Scientist: The target is an invasion-associated locus B family protein from the Rhizobium/Agrobacterium group.

Target sequence: MFFRTLVVATMVGFYSLSLAQAQSVAEPSQTTAIYGDWITRCETAKRGDETTKSCEIAQAIAGGNGQGKIAQIVIGRAQGEKVDRVVVELPAGIWLPDGVLMKVADKDFATLTFKRCVQSCFASAPLTDAQREALFAATAASFVFKDATQKPVTLPLSGKGIREAYKAMAEK

Starting binder: DDDDGFYFMVMKILLRKFREYLRENGDEILREFVRELERLFREYQNADGDQADYYARRFFRLYRDFRNYFSFFSR

Modelled complex:
């Protein structure tokens, strides 16, 4: 089966149409910049005369020795929202009802609510300007979730570069 | 408390992961999947209410099918 010749031969009802229709839409361009332990990622797409840009900052959390990425935290602004939103991605098979507790300077800071799992589970909460500035000013942060047996698991969150990464995101 | 903000952020995260995977692997079949996910995300952004829910469900359904085709998080 060759990619370009499948317009007529549809295996899943969308692919021939998608191939033909996709020729009219430019692929988004992507940029990434690193600021300490945080990255700023932006995507820019054109649709006719409209240009849209969507940016976020992120930190990947690795497991112990020899472990790959086990978690990700993302801060950005969803379309149409007036405040930022924080999202944490965690492995499936964990205890969901208690959400994810963010701690800043060893104090309870925010609780993120799980709403969907796919391969992994995602929890989020809005992040007010005051909360954002408190997070940026802190020297220590972490988040806590419960594993399948309801045992607390604490993961460190680095603040190194978060203010620079956020500034780059906000300036577009 | 706002499902729309949650879905927007999650769809972006998932779509970015697939774009990164596609760039590293260069699979033309994967490019078709990613283009359809991009289309569904655009339709979601332009819709509201039940129509937005429809496009979100289709996005996650297609994401599931793509995931079954490849192992994404354990490599």
């Amino acid at each position: 089966m060759f990619f370009r010749t499948l317009v007529v031969a549809t295996m899943v009802g969308f692919y021939s149409l998608s191939l033909a229709q996709a020729q009219s839409v430019a692929e988004p361009s992507q940029t990434t910049a690193i600021y300490g332990d945080w990255i700023t990622r932006c995507e820019t797409a054109k649709r006719g005369d409209e240009t849209t840009k969507s940016c976020e900052i992120a930190q990947a959390i690795a497991g112990g020795n020899g472990q790959g990425k086990i978690a990700q935290i993302v801060i950005g602004r969803a379309q149409g929202e007036k405040v930022d939103r924080v999202v944490v991605e965690l492995p499936a098979g964990i205890w969901l009802p208690d959400g994810v507790l963010m701690k800043v300077a060893d104090k309870d800071f925010a609780t993120l609510t799980f709403k969907r799992c796919v391969q992994s589970c995602f929890a989020s909460a809005p992040l007010t300007d005051a909360q954002r500035e408190a997070l940026f000013a802190a020297t220590a942060a972490s988040f806590v979730f419960k594993d399948a047996t309801q045992k607390p698991v604490t993961l460190p969150l680095s603040g190194k570069g978060i203010r620079e990464a956020y500034k780059a995101m906000a300036e577009k | 408390d706002d499902d729309d903000g949650f879905y927007f952020m999650v769809m972006k995260i998932l779509l970015r992961k697939f774009r990164e995977y596609l760039r590293e692997n260069g699979d033309e079949i994967l490019r078709e999947f990613v283009r359809e996910l991009e289309r569904l995300f655009r339709e979601y952004q332009n819709a509201d209410g039940d129509q937005a829910d429809y496009y979100a469900r289709r996005f996650f359904r297609l994401y599931r099918d793509f995931r079954n085709y490849f192992s994404f998080f354990s490599r």

Colleague: All structures and outcomes here are computed predictions and may not reflect real binding.

Scientist: Would a binder with D4->H, G5->S, K12->R and Y63->M be predicted to bind less well than the starting design?

Colleague: No, better, so it becomes the working design. In the binder's first helix, R12 keeps lysine's links to target S54 and E56, and its broad guanidinium end plausibly explains new contacts with E43 and the S54 backbone. S5 settles against target R85, H4 grazes E81, and M63 touches V118 less than tyrosine does. No single mutation can take the credit.

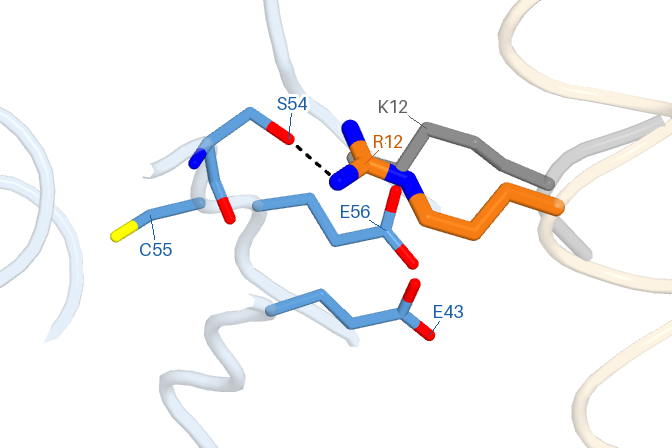
K12->R beside target E43, S54 and E56, with the old side chain gray, the new one orange and target residues blue. Throughout, dashed lines are the polar contacts of just the one model drawn; the text follows the consensus of the predictions, so the two can differ.

Scientist: Should I expect M9->E with R16->M to leave binding intact, or change it?

Colleague: Change it, much for the worse, with no reliable placement predicted. Binder M9 lies on a largely nonpolar patch around target V74, G76 and V87, where burying a charge is probably costly. Methionine also cannot replace binder R16's salt bridges to target E43 and E56.

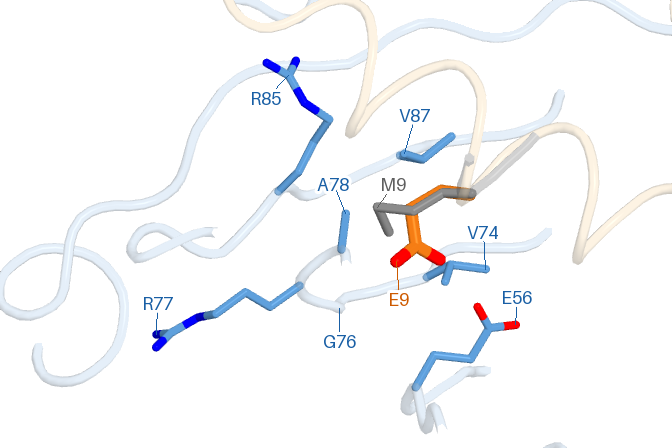
M9->E near target V74, G76 and V87.

Scientist: What is predicted for M9->N with R67->S?

Colleague: Decline, a steep one, and again the binder's position is uncertain. Asparagine is uncharged, but short and polar, so it probably suits those target valines poorly too. Serine also replaces the third-helix arginine that rests against target Q119.

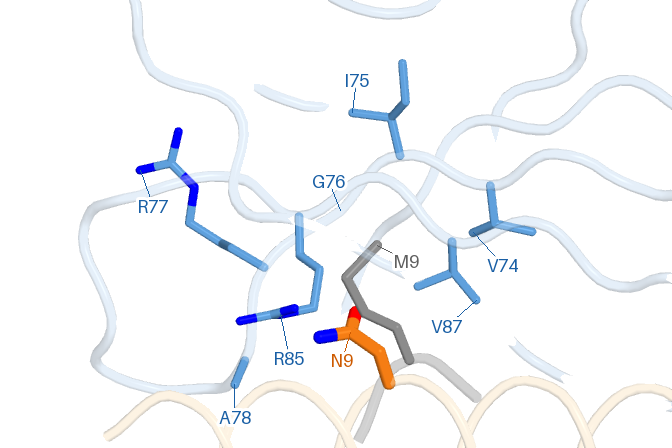
M9->N near target V74, G76 and V87.

Scientist: Would D1->E, D2->E, F6->Y and L14->A weaken predicted binding?

Colleague: Yes, greatly. Binder Y6 keeps phenylalanine's neighbors and adds hydrogen bonds to the backbone of target R116 and F122. But A14 loses leucine's nonpolar contact with target V118 and F122, and E2 loses the salt bridge to R85, which may outweigh that gain. Binder position 1 has no lasting contact either way.

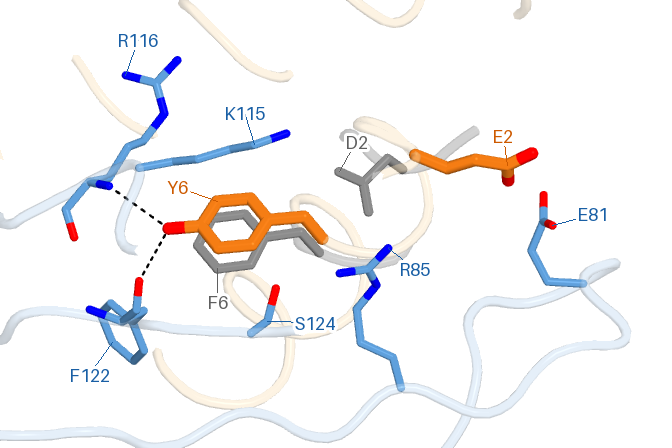
F6->Y and D2->E near target R85, R116 and F122.

Scientist: Is binding expected to change with F6->A and M9->F?

Colleague: Yes, for the worse. Binder F6 lies against target K115, R116, F122 and S124, a surface alanine scarcely reaches. F9 still covers the target's valine patch, so the missing ring at 6 is the likelier cause.

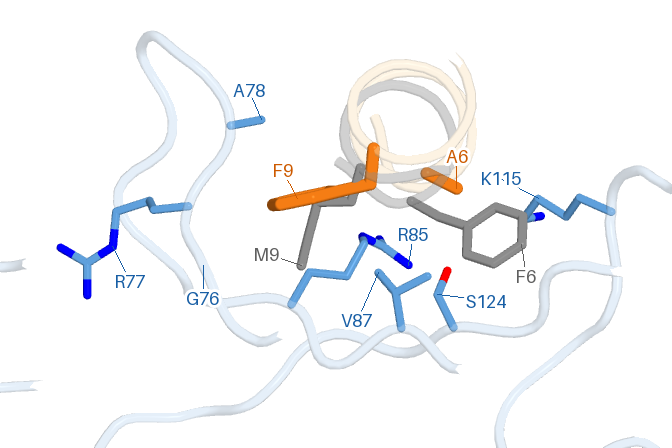
M9->F and F6->A near target V87, K115 and S124.

Scientist: What is the prediction for D2->Y with R19->L?

Colleague: Decline, and a large one. Binder D2 pairs with target R85, while binder R19 pairs with E43 and touches P28. The uncharged replacements lose both salt bridges and the binder shifts, suggesting that charge pairing helps position it.

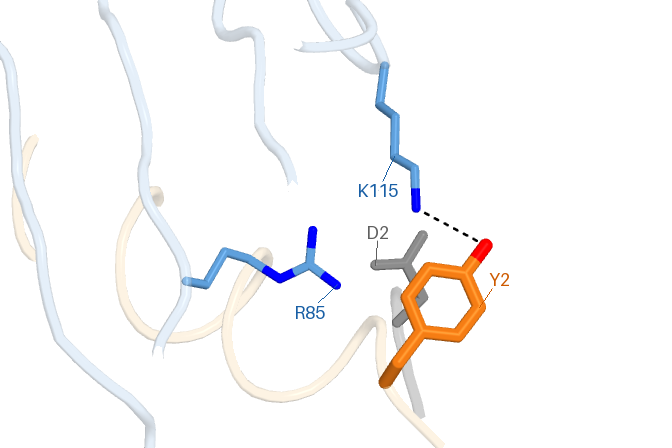
D2->Y near target R85 and K115.

Scientist: Would the V10->Y, R16->Q variant be predicted to bind less well?

Colleague: Yes, far less well. Binder Q16 still touches target R41 but loses the salt bridges to E43 and E56. Y10 reaches target R116 as well as F122, yet binder L14 loses V118. Lost charge pairing or crowding by the ring could be responsible.

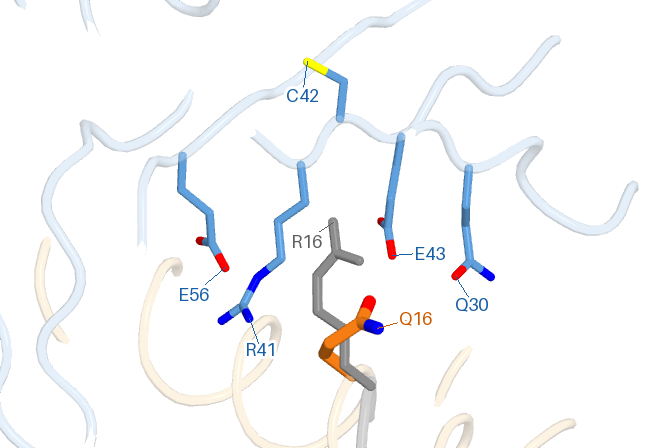
R16->Q near target R41, E43 and E56.

Scientist: Should I expect F6->M with R16->E to leave binding intact?

Colleague: No, it is predicted to worsen sharply. Binder M6 keeps target F122 and S124 but loses K115 and R116. Binder E16 removes a positive charge near target R41, which might seem helpful, but it forfeits the pairing with E43 and E56, which probably matters more.

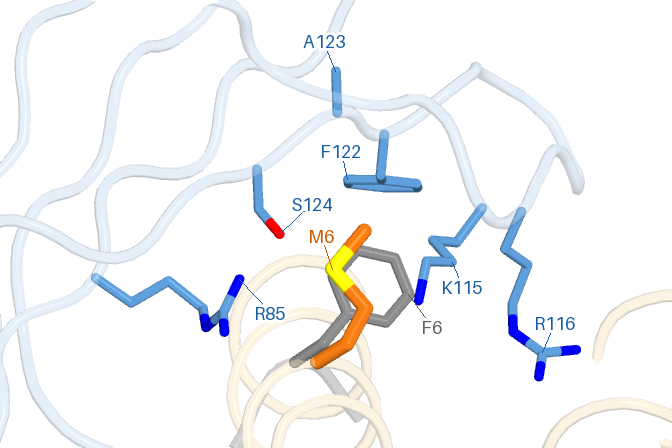
F6->M near target K115, R116, F122 and S124.

Scientist: Give me a word for the modelled effect of F6->A, F8->W, R42->Q and R67->I.

Colleague: Decline, by a wide margin. Binder W8 extends from target A78 to S54 and Q79, and I67 adds V118. However, A6 gives up the surface around target F122, and Q42 loses arginine's hydrogen bonds to the backbone of target A26 and K46. The gains apparently cannot compensate.

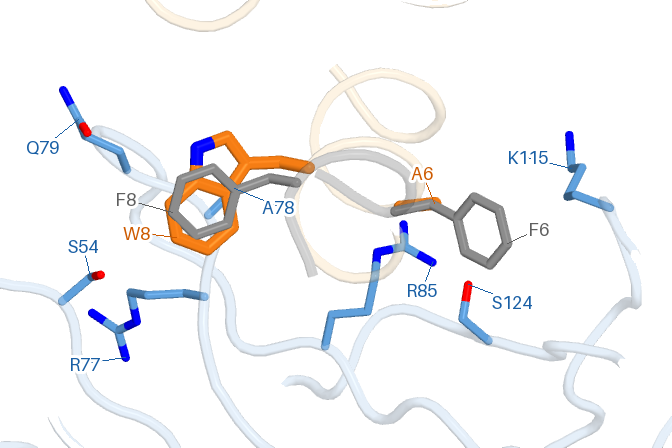
F6->A and F8->W near target A78, Q79, K115 and S124.

Scientist: Would R16->Y, R19->Y, N46->Q and F60->Y lower predicted binding?

Colleague: Yes, substantially. Binder Y16 touches target R41 and Y19 touches P28 and Q30, but neither can form salt bridges with the acidic patch, a plausible cause. Q46 loses the hydrogen bond to target R47, while Y60 keeps phenylalanine's contacts with R116 and V118.

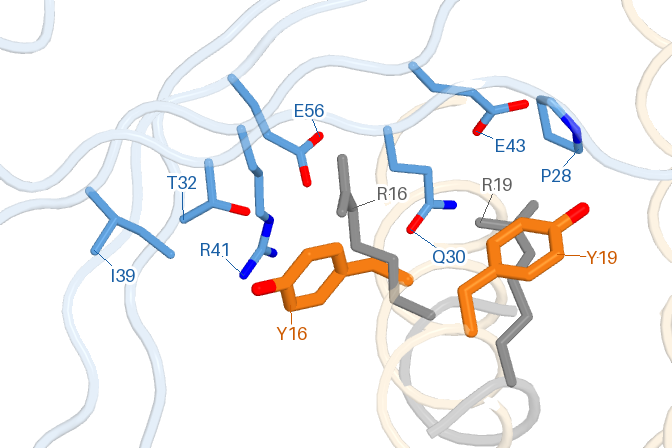
R16->Y and R19->Y near target P28, R41, E43 and E56.

Scientist: Should I expect F8->W with M9->I to change binding?

Colleague: Yes, the prediction is for the better, and this becomes the working design. Binder W8's larger ring covers target Q79 as well as A78. I9 gives up target I75 and R85 but keeps V74, G76 and V87. Its branched, less flexible side chain may fit that patch neatly, though either mutation could supply the gain.

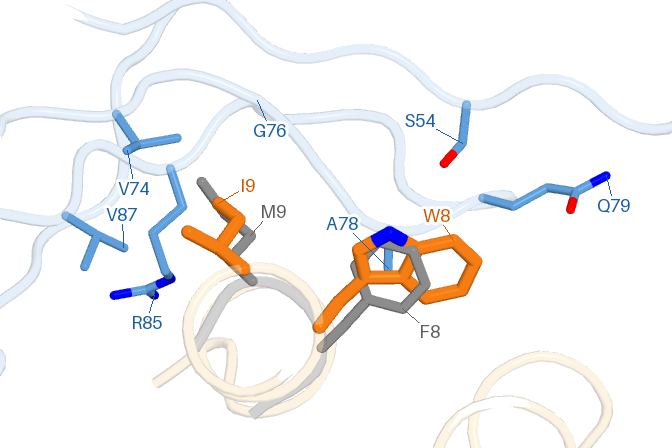
M9->I and F8->W near target V74, A78, Q79 and V87.

Scientist: What effect is predicted for N46->R with R75->Q?

Colleague: None, or close to it, so neither is kept. In the binder's second helix, R46 trades contact with target R47 for proximity between like charges, apparently at little cost. Binder position 75 has no lasting target contact with either residue.

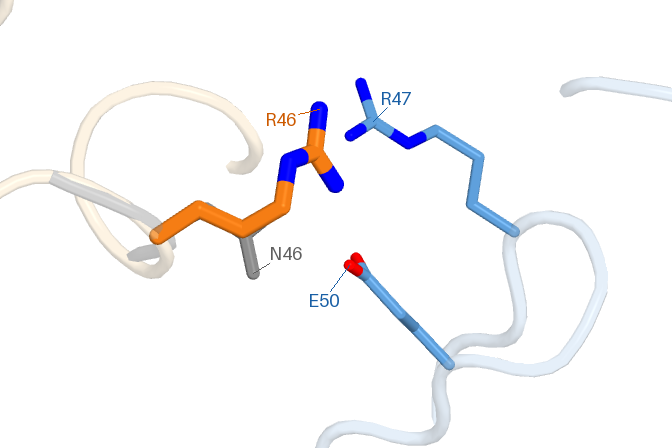
N46->R near target R47 and E50, with the old binder overlaid on the new pose.

Scientist: Would D3->E, H4->N, F6->M and F60->Y be expected to bind less well than the working design?

Colleague: Yes, much less well. Binder E3 keeps the salt bridge to target K115, N4 keeps the hydrogen bond to E81, and Y60 keeps its neighbors. But M6 loses target R116, N4 loses A78, and binder L14 leaves V118. These modest losses don't fully explain the drop, though the ring at 6 is again missing.

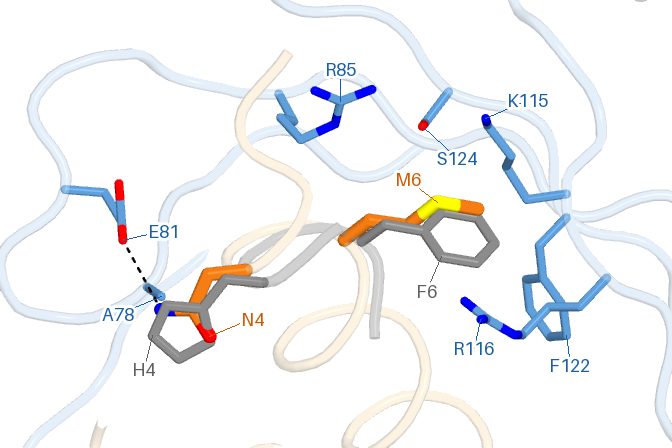
F6->M and H4->N near target E81, R116 and F122.

Scientist: Should I expect A56->M with F60->L to leave binding intact, or change it?

Colleague: Leave it about intact in the prediction, and the working design stands. Binder position 56 stays clear of the target, while L60 keeps target R116 and loses V118. A ring seems dispensable at this third-helix position.

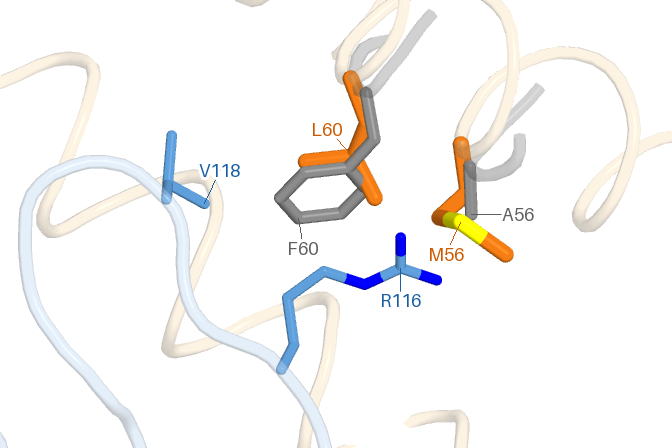
F60->L and A56->M, with target R116 and V118.

Scientist: Sum up the prediction for S5->G with R12->W.

Colleague: Decline, a large one. Binder W12 covers target R41, E43, S54 and E56, but loses the hydrogen bonds to S54 and the salt bridge to E56, so bulk seems a poor substitute for polar pairing. G5 loses serine's hydrogen bond to the backbone of target A78 and may loosen the helix.

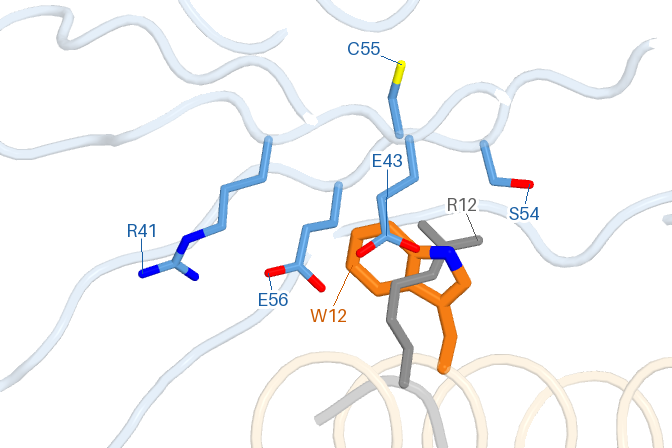
R12->W near target R41, E43, S54 and E56.

Scientist: Would I9->L, R42->E, F60->L and R75->Q reduce predicted binding?

Colleague: Yes, severely. The binder shifts, with L9 losing target V74 and meeting E56 and R85, and W8 leaving Q79. Binder E42 gains a salt bridge to target R47, to no overall benefit. F60->L and R75->Q each appear in roughly neutral variants, so suspicion falls on leucine's shape at 9 or the charge reversal at 42.

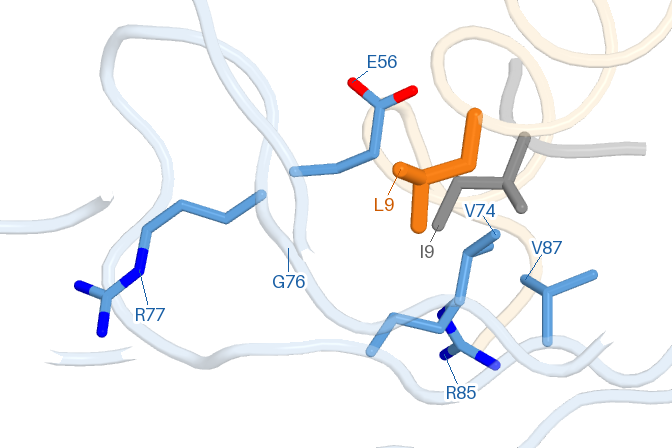
I9->L near target E56, V74, R85 and V87.

Scientist: Which design comes out best overall?

Colleague: The one carrying D4->H, G5->S, F8->W, M9->I, K12->R and Y63->M. It is predicted to bind far better than the start, with a confidently modelled interface.

Final binder: DDDHSFYWIVMRILLRKFREYLRENGDEILREFVRELERLFREYQNADGDQADYYARRFFRLMRDFRNYFSFFSR

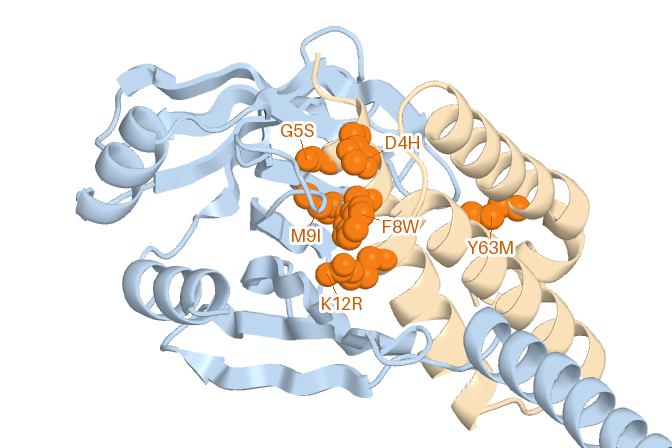
The final complex, with the target pale blue, the binder pale orange and side chains that differ from the start as orange spheres.

Scientist: What does this target want from a binder?

Colleague: The predictions favor an interface carried by the binder's first helix, although mutations come in groups, so individual roles are inferred. Its nonpolar side has phenylalanine at 6, with V10, I13 and L14, around target F122, isoleucine at 9 on target V74, G76 and V87, and tryptophan at 8 over A78 and Q79. Its charged side has arginines at 12, 16 and 19 facing target E43 and E56, and K17 facing E89. Near the binder's start, D2 and D3 meet target R85 and K115, while H4 and S5 add hydrogen bonds. Binder positions 46, 56, 60 and 75 look more tolerant.

The predictions argue against polar residues at 9, losing the ring at 6, trimming L14, or replacing those arginines with neutral or acidic side chains. Even a swap as mild as isoleucine to leucine at 9 deserves caution, and an added hydrogen bond or salt bridge does not guarantee better predicted binding.